# Designing a minibinder for an aminoacyl-tRNA deacylase

An exposed protein strand offers backbone groups to hydrogen-bond with, but almost any other strand can supply the partners. To recognize this site on a Pseudonocardiaceae aminoacyl-tRNA deacylase, a binder must also fit the surrounding mix of small, aromatic and polar residues.

The target sequence: MSGATPAQILSAAGVPFATFRHTPIRTHQDVERELGLPTAQLLKTLAFRADGRFVLVSMPMALPANYGRIARAAGVPRARLRRADEEDLAVLGMAPGGISPLTEVADRTVVFHTSVPDMGTVYCGSGRADETIEVAAASLVALVDPVLADVAG

The 88-residue starting binder: MRRRDRLSREEFERLVERLRRRLERLEERYPGVRLELKPEIEEDDGERRSVIRIYIYDKNGKELVILNINPDVFDVESIVEYVEEHLR

In silico complex, binder last:
């Protein structure tokens, strides 16, 4: 179920967080230009479909994603992994510029790149293209309980 | 960070009053910002919880950031420290 927003999930878990409003983000390049935030703290989330379930991957913005490693981490054949389209994102309740690892949708696998737990305070998607969440990476890891894997390359 | 049961109404009101006074002192130390404290009740699937929202504005009234804190988890001192981290 996609009922709770990322902010609602954080609130329910008792995790403190900040939100920032900005002009809508459509691409990762927009994030760098619009937010002026430390690049080392930017967390991107990629959304995929694999045979009817979601695969969500969070990793440092600066690192290139490796789809083969993502598929392996998620336990799916690479041929079955496709980028989520806008209709898929609507099921998650997320805009393309606001993809977040925080969801209550049941049929999902969430993968964090191995370096994410050590990033300190991070900036990640809120579900909205015009809003960014600031939160401790350790809190995200504890709350999400993701598969940790090297997905860069 | 300590976990505890939900605050009673009386405890919550006392926390809000103390927090309001502390935020006023922060505004005095950081004259370039204004702080607005909004204690709120959120409903999620029929369950209610208290949320402390603190809005930070610049001197022109532009909203800079909104802080979201669970008062059942964090005490006044911790909330003030979190706010001040965003004022430096």
């Amino acid at each position: 179920m996609s009922g709770a927003t990322p902010a609602q999930i954080l609130s329910a878990a008792g995790v403190p967080f900040a939100t920032f409003r900005h002009t809508p983000i459509r691409t990762h390049q927009d994030v760098e230009r619009e937010l002026g935030l430390p690049t080392a703290q930017l967390l991107k989330t990629l959304a995929f479909r694999a045979d009817g379930r979601f695969v969500l991957v969070s990793m440092p913005m600066a690192l290139p994603a490796n789809y083969g490693r993502i598929a392996r981490a998620a336990g799916v054949p690479r041929a079955r992994l496709r980028r989520a389209d806008e209709e898929d994102l609507a099921v998650l309740g997320m805009a393309p510029g606001g993809i977040s690892p925080l969801t209550e949708v049941a049929d999902r696998t969430v993968v964090f790149h191995t370096s994410v737990p050590d990033m300190g305070t991070v900036y990640c998607g809120s579900g909205r293209a015009d809003e960014t969440i600031e939160v401790a990476a350790a809190s995200l890891v504890a709350l999400v309980d993701p598969v940790l894997a090297d997905v860069a390359g | 960070m300590r976990r505890r049961d939900r605050l009673s109404r009386e405890e919550f009101e006392r926390l809000v009053e103390r927090l309001r006074r502390r935020l006023e002192r922060l505004e005095e130390r950081y004259p370039g910002v204004r702080l607005e404290l909004k204690p709120e009740i959120e409903e999620d699937d029929g369950e209610r919880r208290s949320v402390i929202r603190i809005y930070i504005y610049d001197k022109n009234g532009k909203e800079l950031v909104i802080l979201n804190i669970n008062p059942d988890v964090f005490d006044v001192e911790s909330i003030v420290e979190y706010v001040e981290e965003h004022l430096r």

The binder's third strand pairs with target Phe17 and Thr19. Every structure here is predicted, and every verdict on binding is computed from those models rather than measured.

## 1. I66L

Binder Ile66 makes a backbone-to-backbone hydrogen bond with target Thr19. Leucine is predicted to be harmless but no better, so the starting design remains the current lead. The bond persists, as suits a main-chain contact, though binder Tyr82 stops packing against target Phe17.

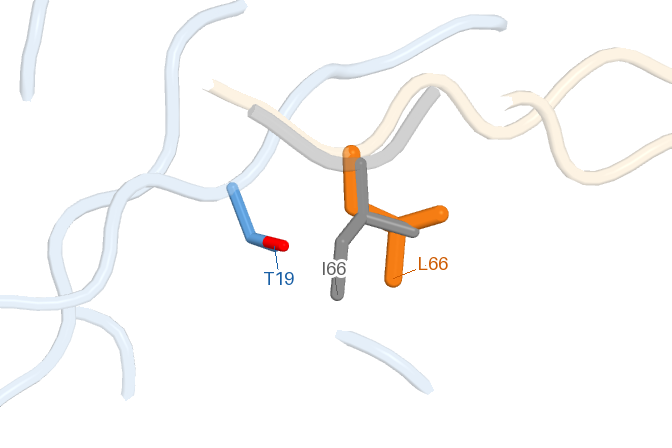
I66L near target Thr19, with the old side chain gray, the new one orange and target residues blue. Dashes in these pictures mark polar contacts in a single prediction; only those that persist from model to model count as bonds in the text.

## 2. L64E/N70L

Binder Leu64 grazes target Phe20, and binder Asn70 rests against target Gly14. The calculation strongly disfavors the pair. No reliable bound arrangement emerges, leaving no contacts to show which replacement is responsible.

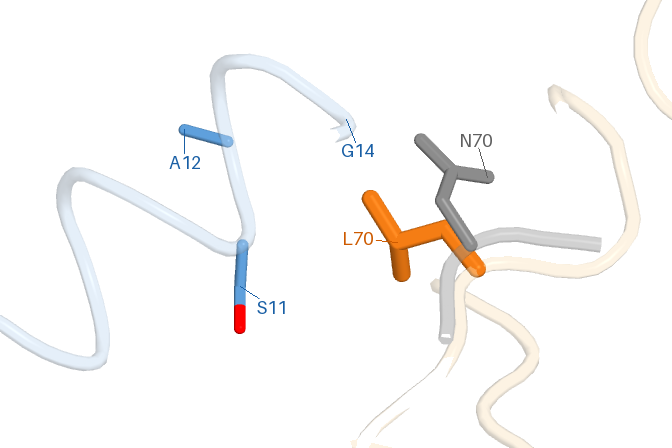
N70L with target Ser11, Ala12 and Gly14.

## 3. D44A/I66V

Binder Asp44 has no consistent target contact, while Ile66 pairs with target Thr19. The modelled interface improves, and this becomes the current lead. Val66 keeps the backbone bond, Ala44 still makes no steady contact, and binder Asp45 now lies near the similarly charged target Glu104. These contacts do not explain the gain.

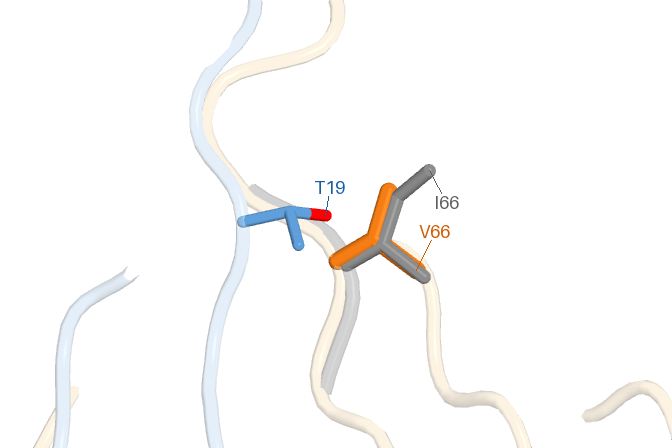
I66V beside target Thr19.

## 4. L64E

Binder Leu64, at the fringe of target Phe20, now changes alone. The variant is expected to be a weaker binder. Glu64 brushes Phe20 just as lightly, so the cost may lie in how the binder's own strand is supported.

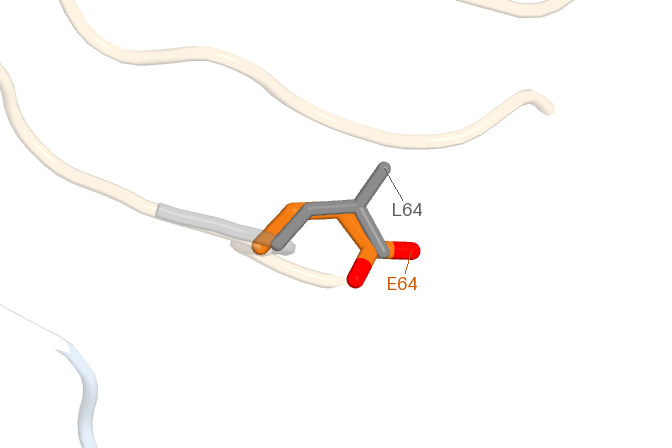
L64E, with no target residue close enough to draw.

## 5. F74Y

Binder Phe74 packs against target Pro16. Adding a hydroxyl leaves the prediction essentially unchanged, and the current lead stays. Tyr74 makes the same contact, presumably through the ring that both residues share.

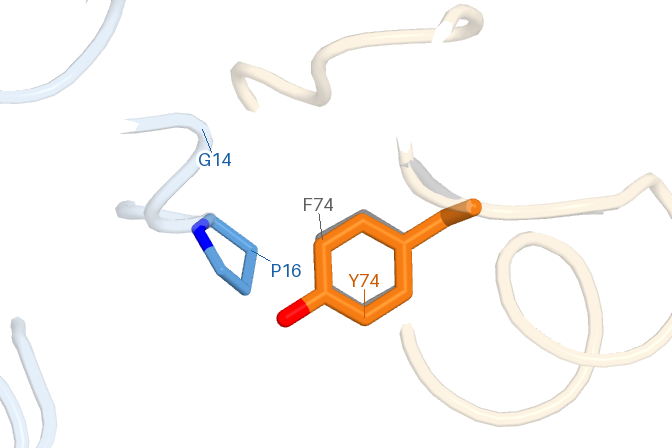
F74Y with target Gly14 and Pro16.

## 6. N68Q

Binder Asn68 packs on target Phe17 and bonds to its backbone through both main chain and side chain. Glutamine is disfavored by the calculation. It keeps the packing and main-chain bond, but its longer side chain bonds to target Ser11 instead, apparently a poor exchange.

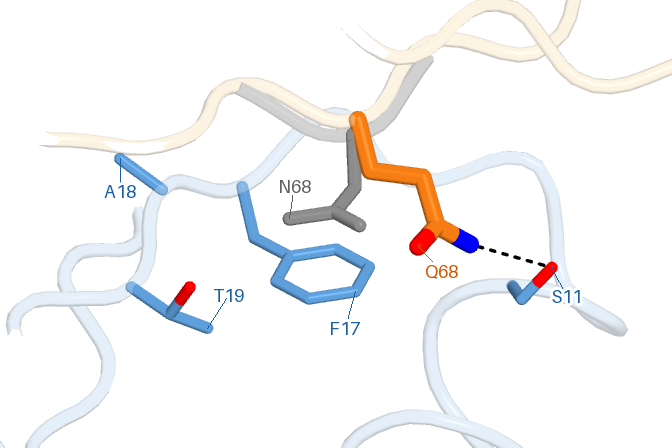
N68Q among target Ser11, Phe17, Ala18 and Thr19.

## 7. D45K/F74P

Binder Asp45 sits near target Glu104, and binder Phe74 covers target Pro16. Together, the replacements are predicted to be harmful. Lys45 forms a salt bridge with Glu104, but Pro74 has no steady target contact. Proline may distort its loop enough to outweigh the charge pairing.

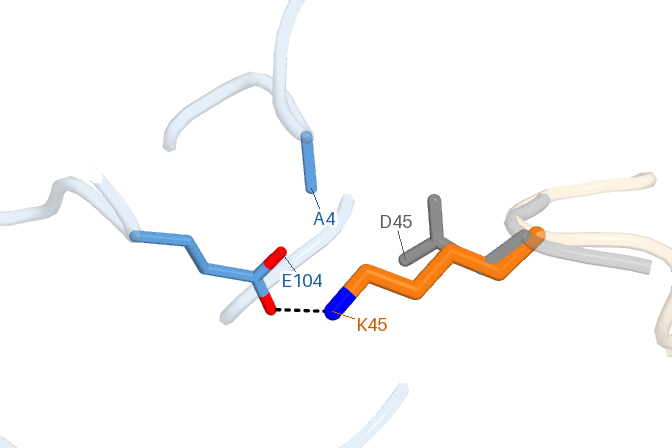
D45K with target Ala4 and Glu104.

## 8. N68H/F74N

Binder Asn68 holds target Phe17, while binder Phe74 lies against target Pro16. The calculation favors this combination, making it the current lead. His68 retains the backbone pairing, packs along target Phe17, Ala18 and Thr19, and hydrogen-bonds to Thr19. Asn74 only skims target Gly14, which binder Val73 now packs against. Histidine's flat, polar ring plausibly suits this strand, although neither replacement is tested alone.

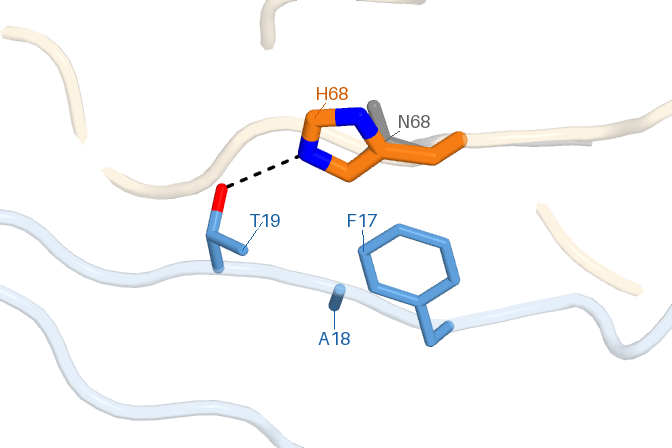
N68H alongside target Phe17, Ala18 and Thr19.

## 9. D45Y/H68L

Binder Asp45 neighbors target Glu104, and binder His68 spans target Phe17 to Thr19. The modelled interface deteriorates sharply, with no dependable placement of the binder. Leucine cannot make histidine's side-chain hydrogen bond, but Tyr45 may also contribute.

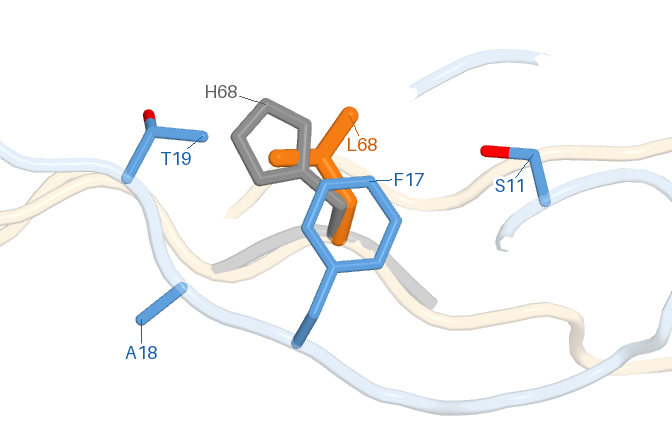
H68L with target Ser11, Phe17, Ala18 and Thr19.

## 10. L67V/Y82L

Binder Leu67 packs on target Ala18. Binder Tyr82 packs on target Pro16 and Phe17 and bonds to the backbone of Phe17 and Ala18. Weaker binding is expected from this pair. Val67 only brushes Phe17 and Ala18, and Leu82 scarcely reaches Pro16. The smaller side chains probably sacrifice both packing and the hydroxyl's bonds.

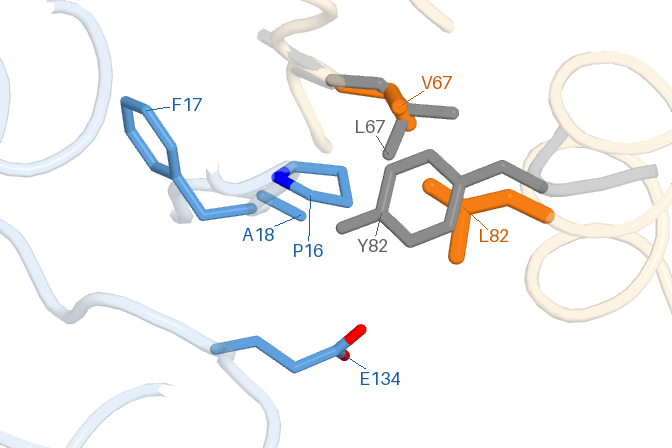
Y82L and L67V near target Pro16, Phe17, Ala18 and Glu134.

## 11. V66P/Y82M

Binder Val66 pairs with target Thr19, and binder Tyr82 grips target Pro16 to Ala18. These replacements are predicted to be very harmful, and the complex cannot be modelled with confidence. Proline lacks the backbone NH used in strand pairing, and methionine lacks tyrosine's ring and hydroxyl. Either could be responsible.

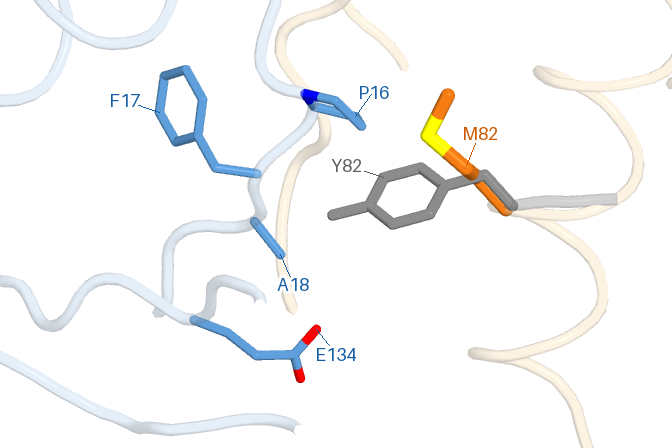
Y82M, overlaid on the earlier design's pose, with target Pro16, Phe17, Ala18 and Glu134.

## 12. L64N/N70D

Binder Leu64 lightly touches target Phe20. Binder Asn70 packs on target Gly14 and, in the current lead, bonds to the backbone of target Ser11. The variant is expected to be a much weaker binder. Asn64 skims target Thr19 to Arg21, while Asp70 stays on Gly14 but loses the bond, and binder Val73 no longer packs there. Aspartate cannot donate to a backbone carbonyl, which may explain part of the loss.

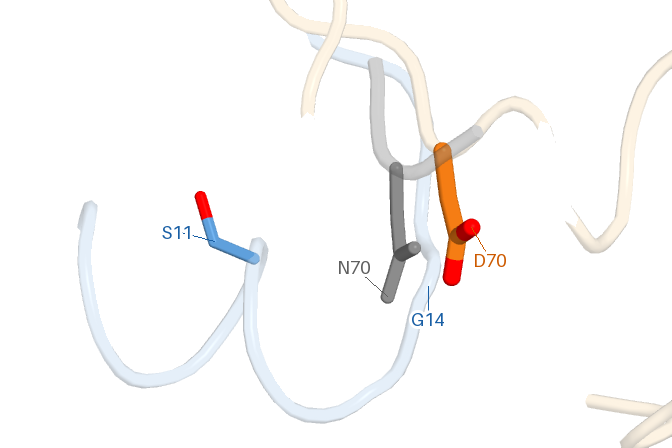
N70D beside target Ser11 and Gly14.

## 13. E63D/L64F

Binder Glu63 and Leu64 just reach target Arg21 and Phe20, respectively. The calculation disfavors the change. The shorter Asp63 loses steady contact, and Phe64 merely grazes target Thr19 and Phe20. Such marginal contacts leave the cause unclear.

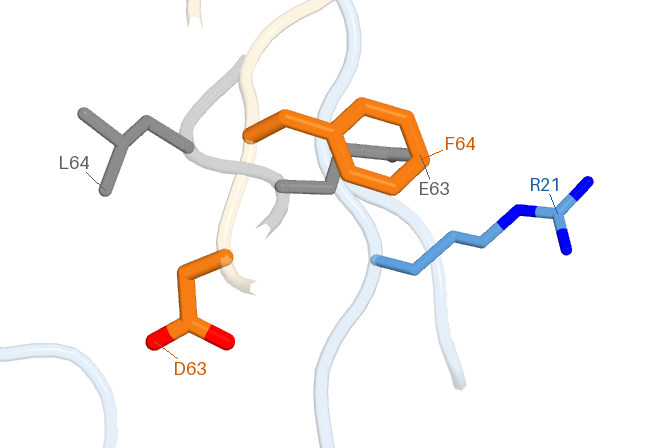
L64F and E63D near target Arg21.

## 14. V65W/N70L

Binder Val65 packs on target Phe20, while binder Asn70 meets target Ser11 and Gly14. The modelled interface deteriorates badly. Trp65 spreads over target Ala18, Thr19, Phe20 and Glu134, and Leu70 keeps Gly14 but cannot bond to Ser11. The missing bond, crowding by tryptophan or both could outweigh the extra packing.

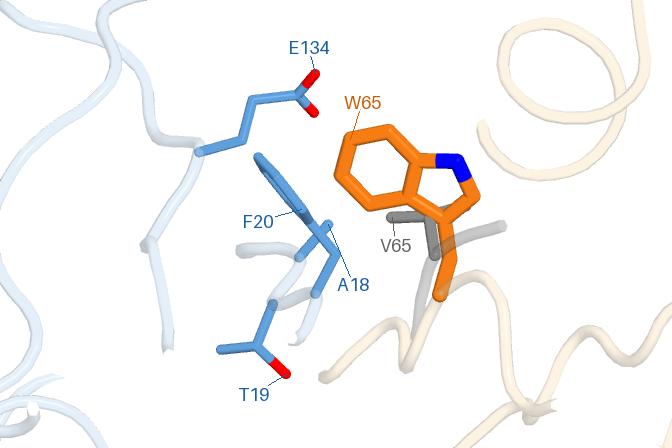
V65W with target Ala18, Thr19, Phe20 and Glu134.

## 15. E42D/L67E

Binder Glu42 brushes target Ser11, and binder Leu67 rests on target Ala18. This pair is heavily disfavored by the calculation, which finds no convincing binding position. Putting a carboxylate against alanine's nonpolar surface is the likelier problem, though Asp42 cannot be excluded.

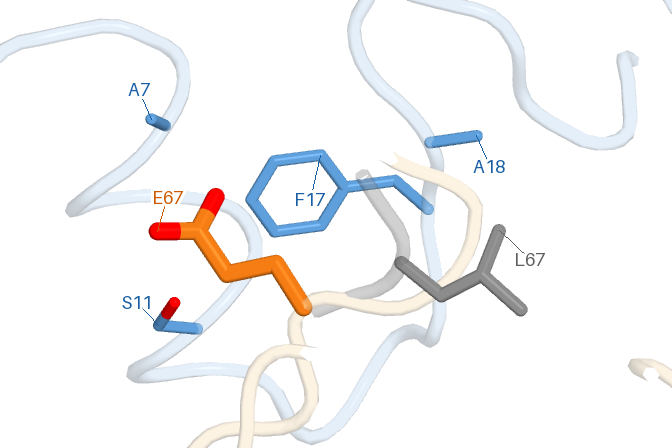
L67E, overlaid on the earlier design's pose, with target Ala7, Ser11, Phe17 and Ala18.

## 16. E63Y/L64M

Binder Glu63 and Leu64 make glancing contact with target Arg21 and Phe20. Much weaker binding is predicted. Tyr63 packs on both and bonds to the backbone of target Thr19, while Met64 still only grazes Phe20. The added contacts do not account for the decline.

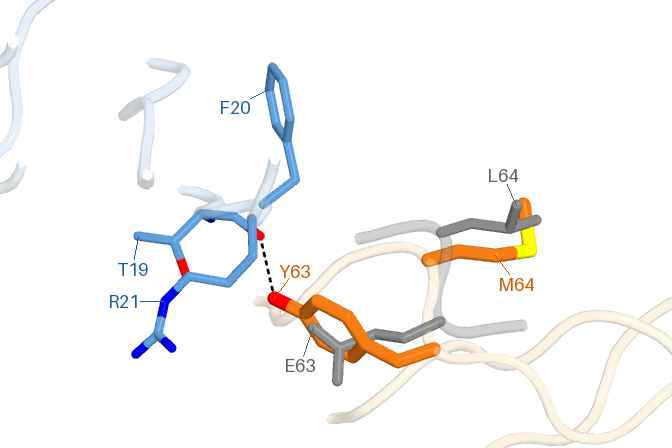
E63Y and L64M with target Thr19, Phe20 and Arg21.

## 17. E42S/V66T

Binder Glu42 lies at the edge of target Ser11, and binder Val66 pairs with target Thr19. The modelled interface deteriorates. Thr66 preserves the backbone bond, but Ser42 has no steady contact. Binder Val65 gains packing on target Ala18 while binder Arg49 loses it on target Ala12, suggesting a shift away from the target's helix.

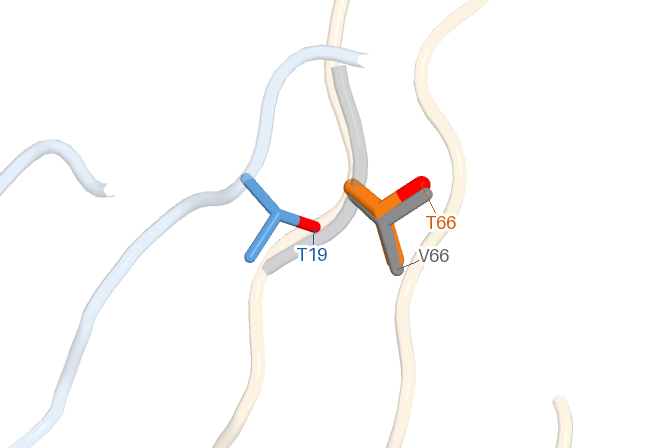
V66T next to target Thr19.

## 18. R49F

Binder Arg49, on the second strand, packs against target Ala12. Phenylalanine is predicted to be helpful and joins the current lead. Phe49 covers target Gln8, Ser11 and Ala12. Binder Glu42 now hydrogen-bonds to Gln8, and binder Ala44 packs on target Ala4 and Gln8. A rigid, uncharged ring probably fits this helix face better than flexible arginine, letting the neighboring strand settle against it.

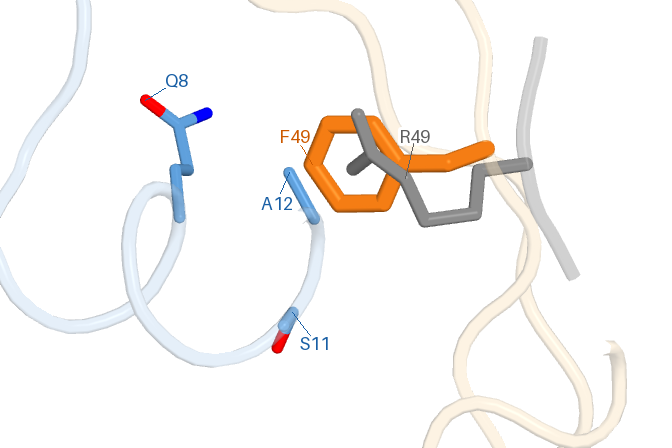
R49F with target Gln8, Ser11 and Ala12.

## The resulting design

The best design carries D44A/R49F/I66V/N68H/F74N. It is expected to be a much stronger binder than the start, and its interface is modelled with confidence.

Its sequence: MRRRDRLSREEFERLVERLRRRLERLEERYPGVRLELKPEIEEADGERFSVIRIYIYDKNGKELVVLHINPDVNDVESIVEYVEEHLR

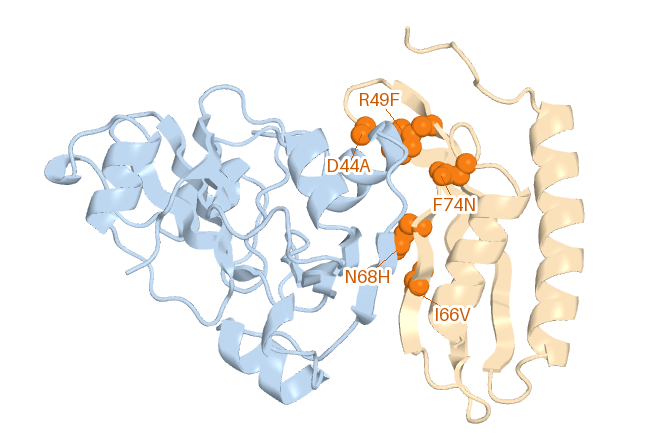
The final complex, with the target pale blue, the binder pale orange and side chains that differ from the start as orange spheres.

## What this target wants

The predictions favor a binder strand paired through positions 66 and 68 with target Thr19 and Phe17. The best design uses valine at 66 and histidine at 68, whose ring both packs and hydrogen-bonds. Binder Val65 and Leu67 supply modest nonpolar side chains for target Phe20 and Ala18. Against the target's helix, phenylalanine at binder position 49 is the one gain traceable to a single replacement, supported by Glu42 and Ala44.

Around this core, the models favor polar groups that meet the target's backbone: binder Asn70 at Ser11, Asn74 at Gly14, and Tyr82 at Phe17 and Ala18. Binder His86 adds a hydrogen bond to target Glu134.

The calculations argue against glutamate at binder position 64 and glutamine at 68. With less certainty, because the replacements came in pairs, they also discourage other changes to Leu64, proline at 66 or 74, shortening or charging Leu67, and removing the hydrogen-bond donors at 68, 70 or 82. Extra contacts alone are a poor guide, since variants that gain a salt bridge or broader aromatic packing can still be predicted to bind more weakly.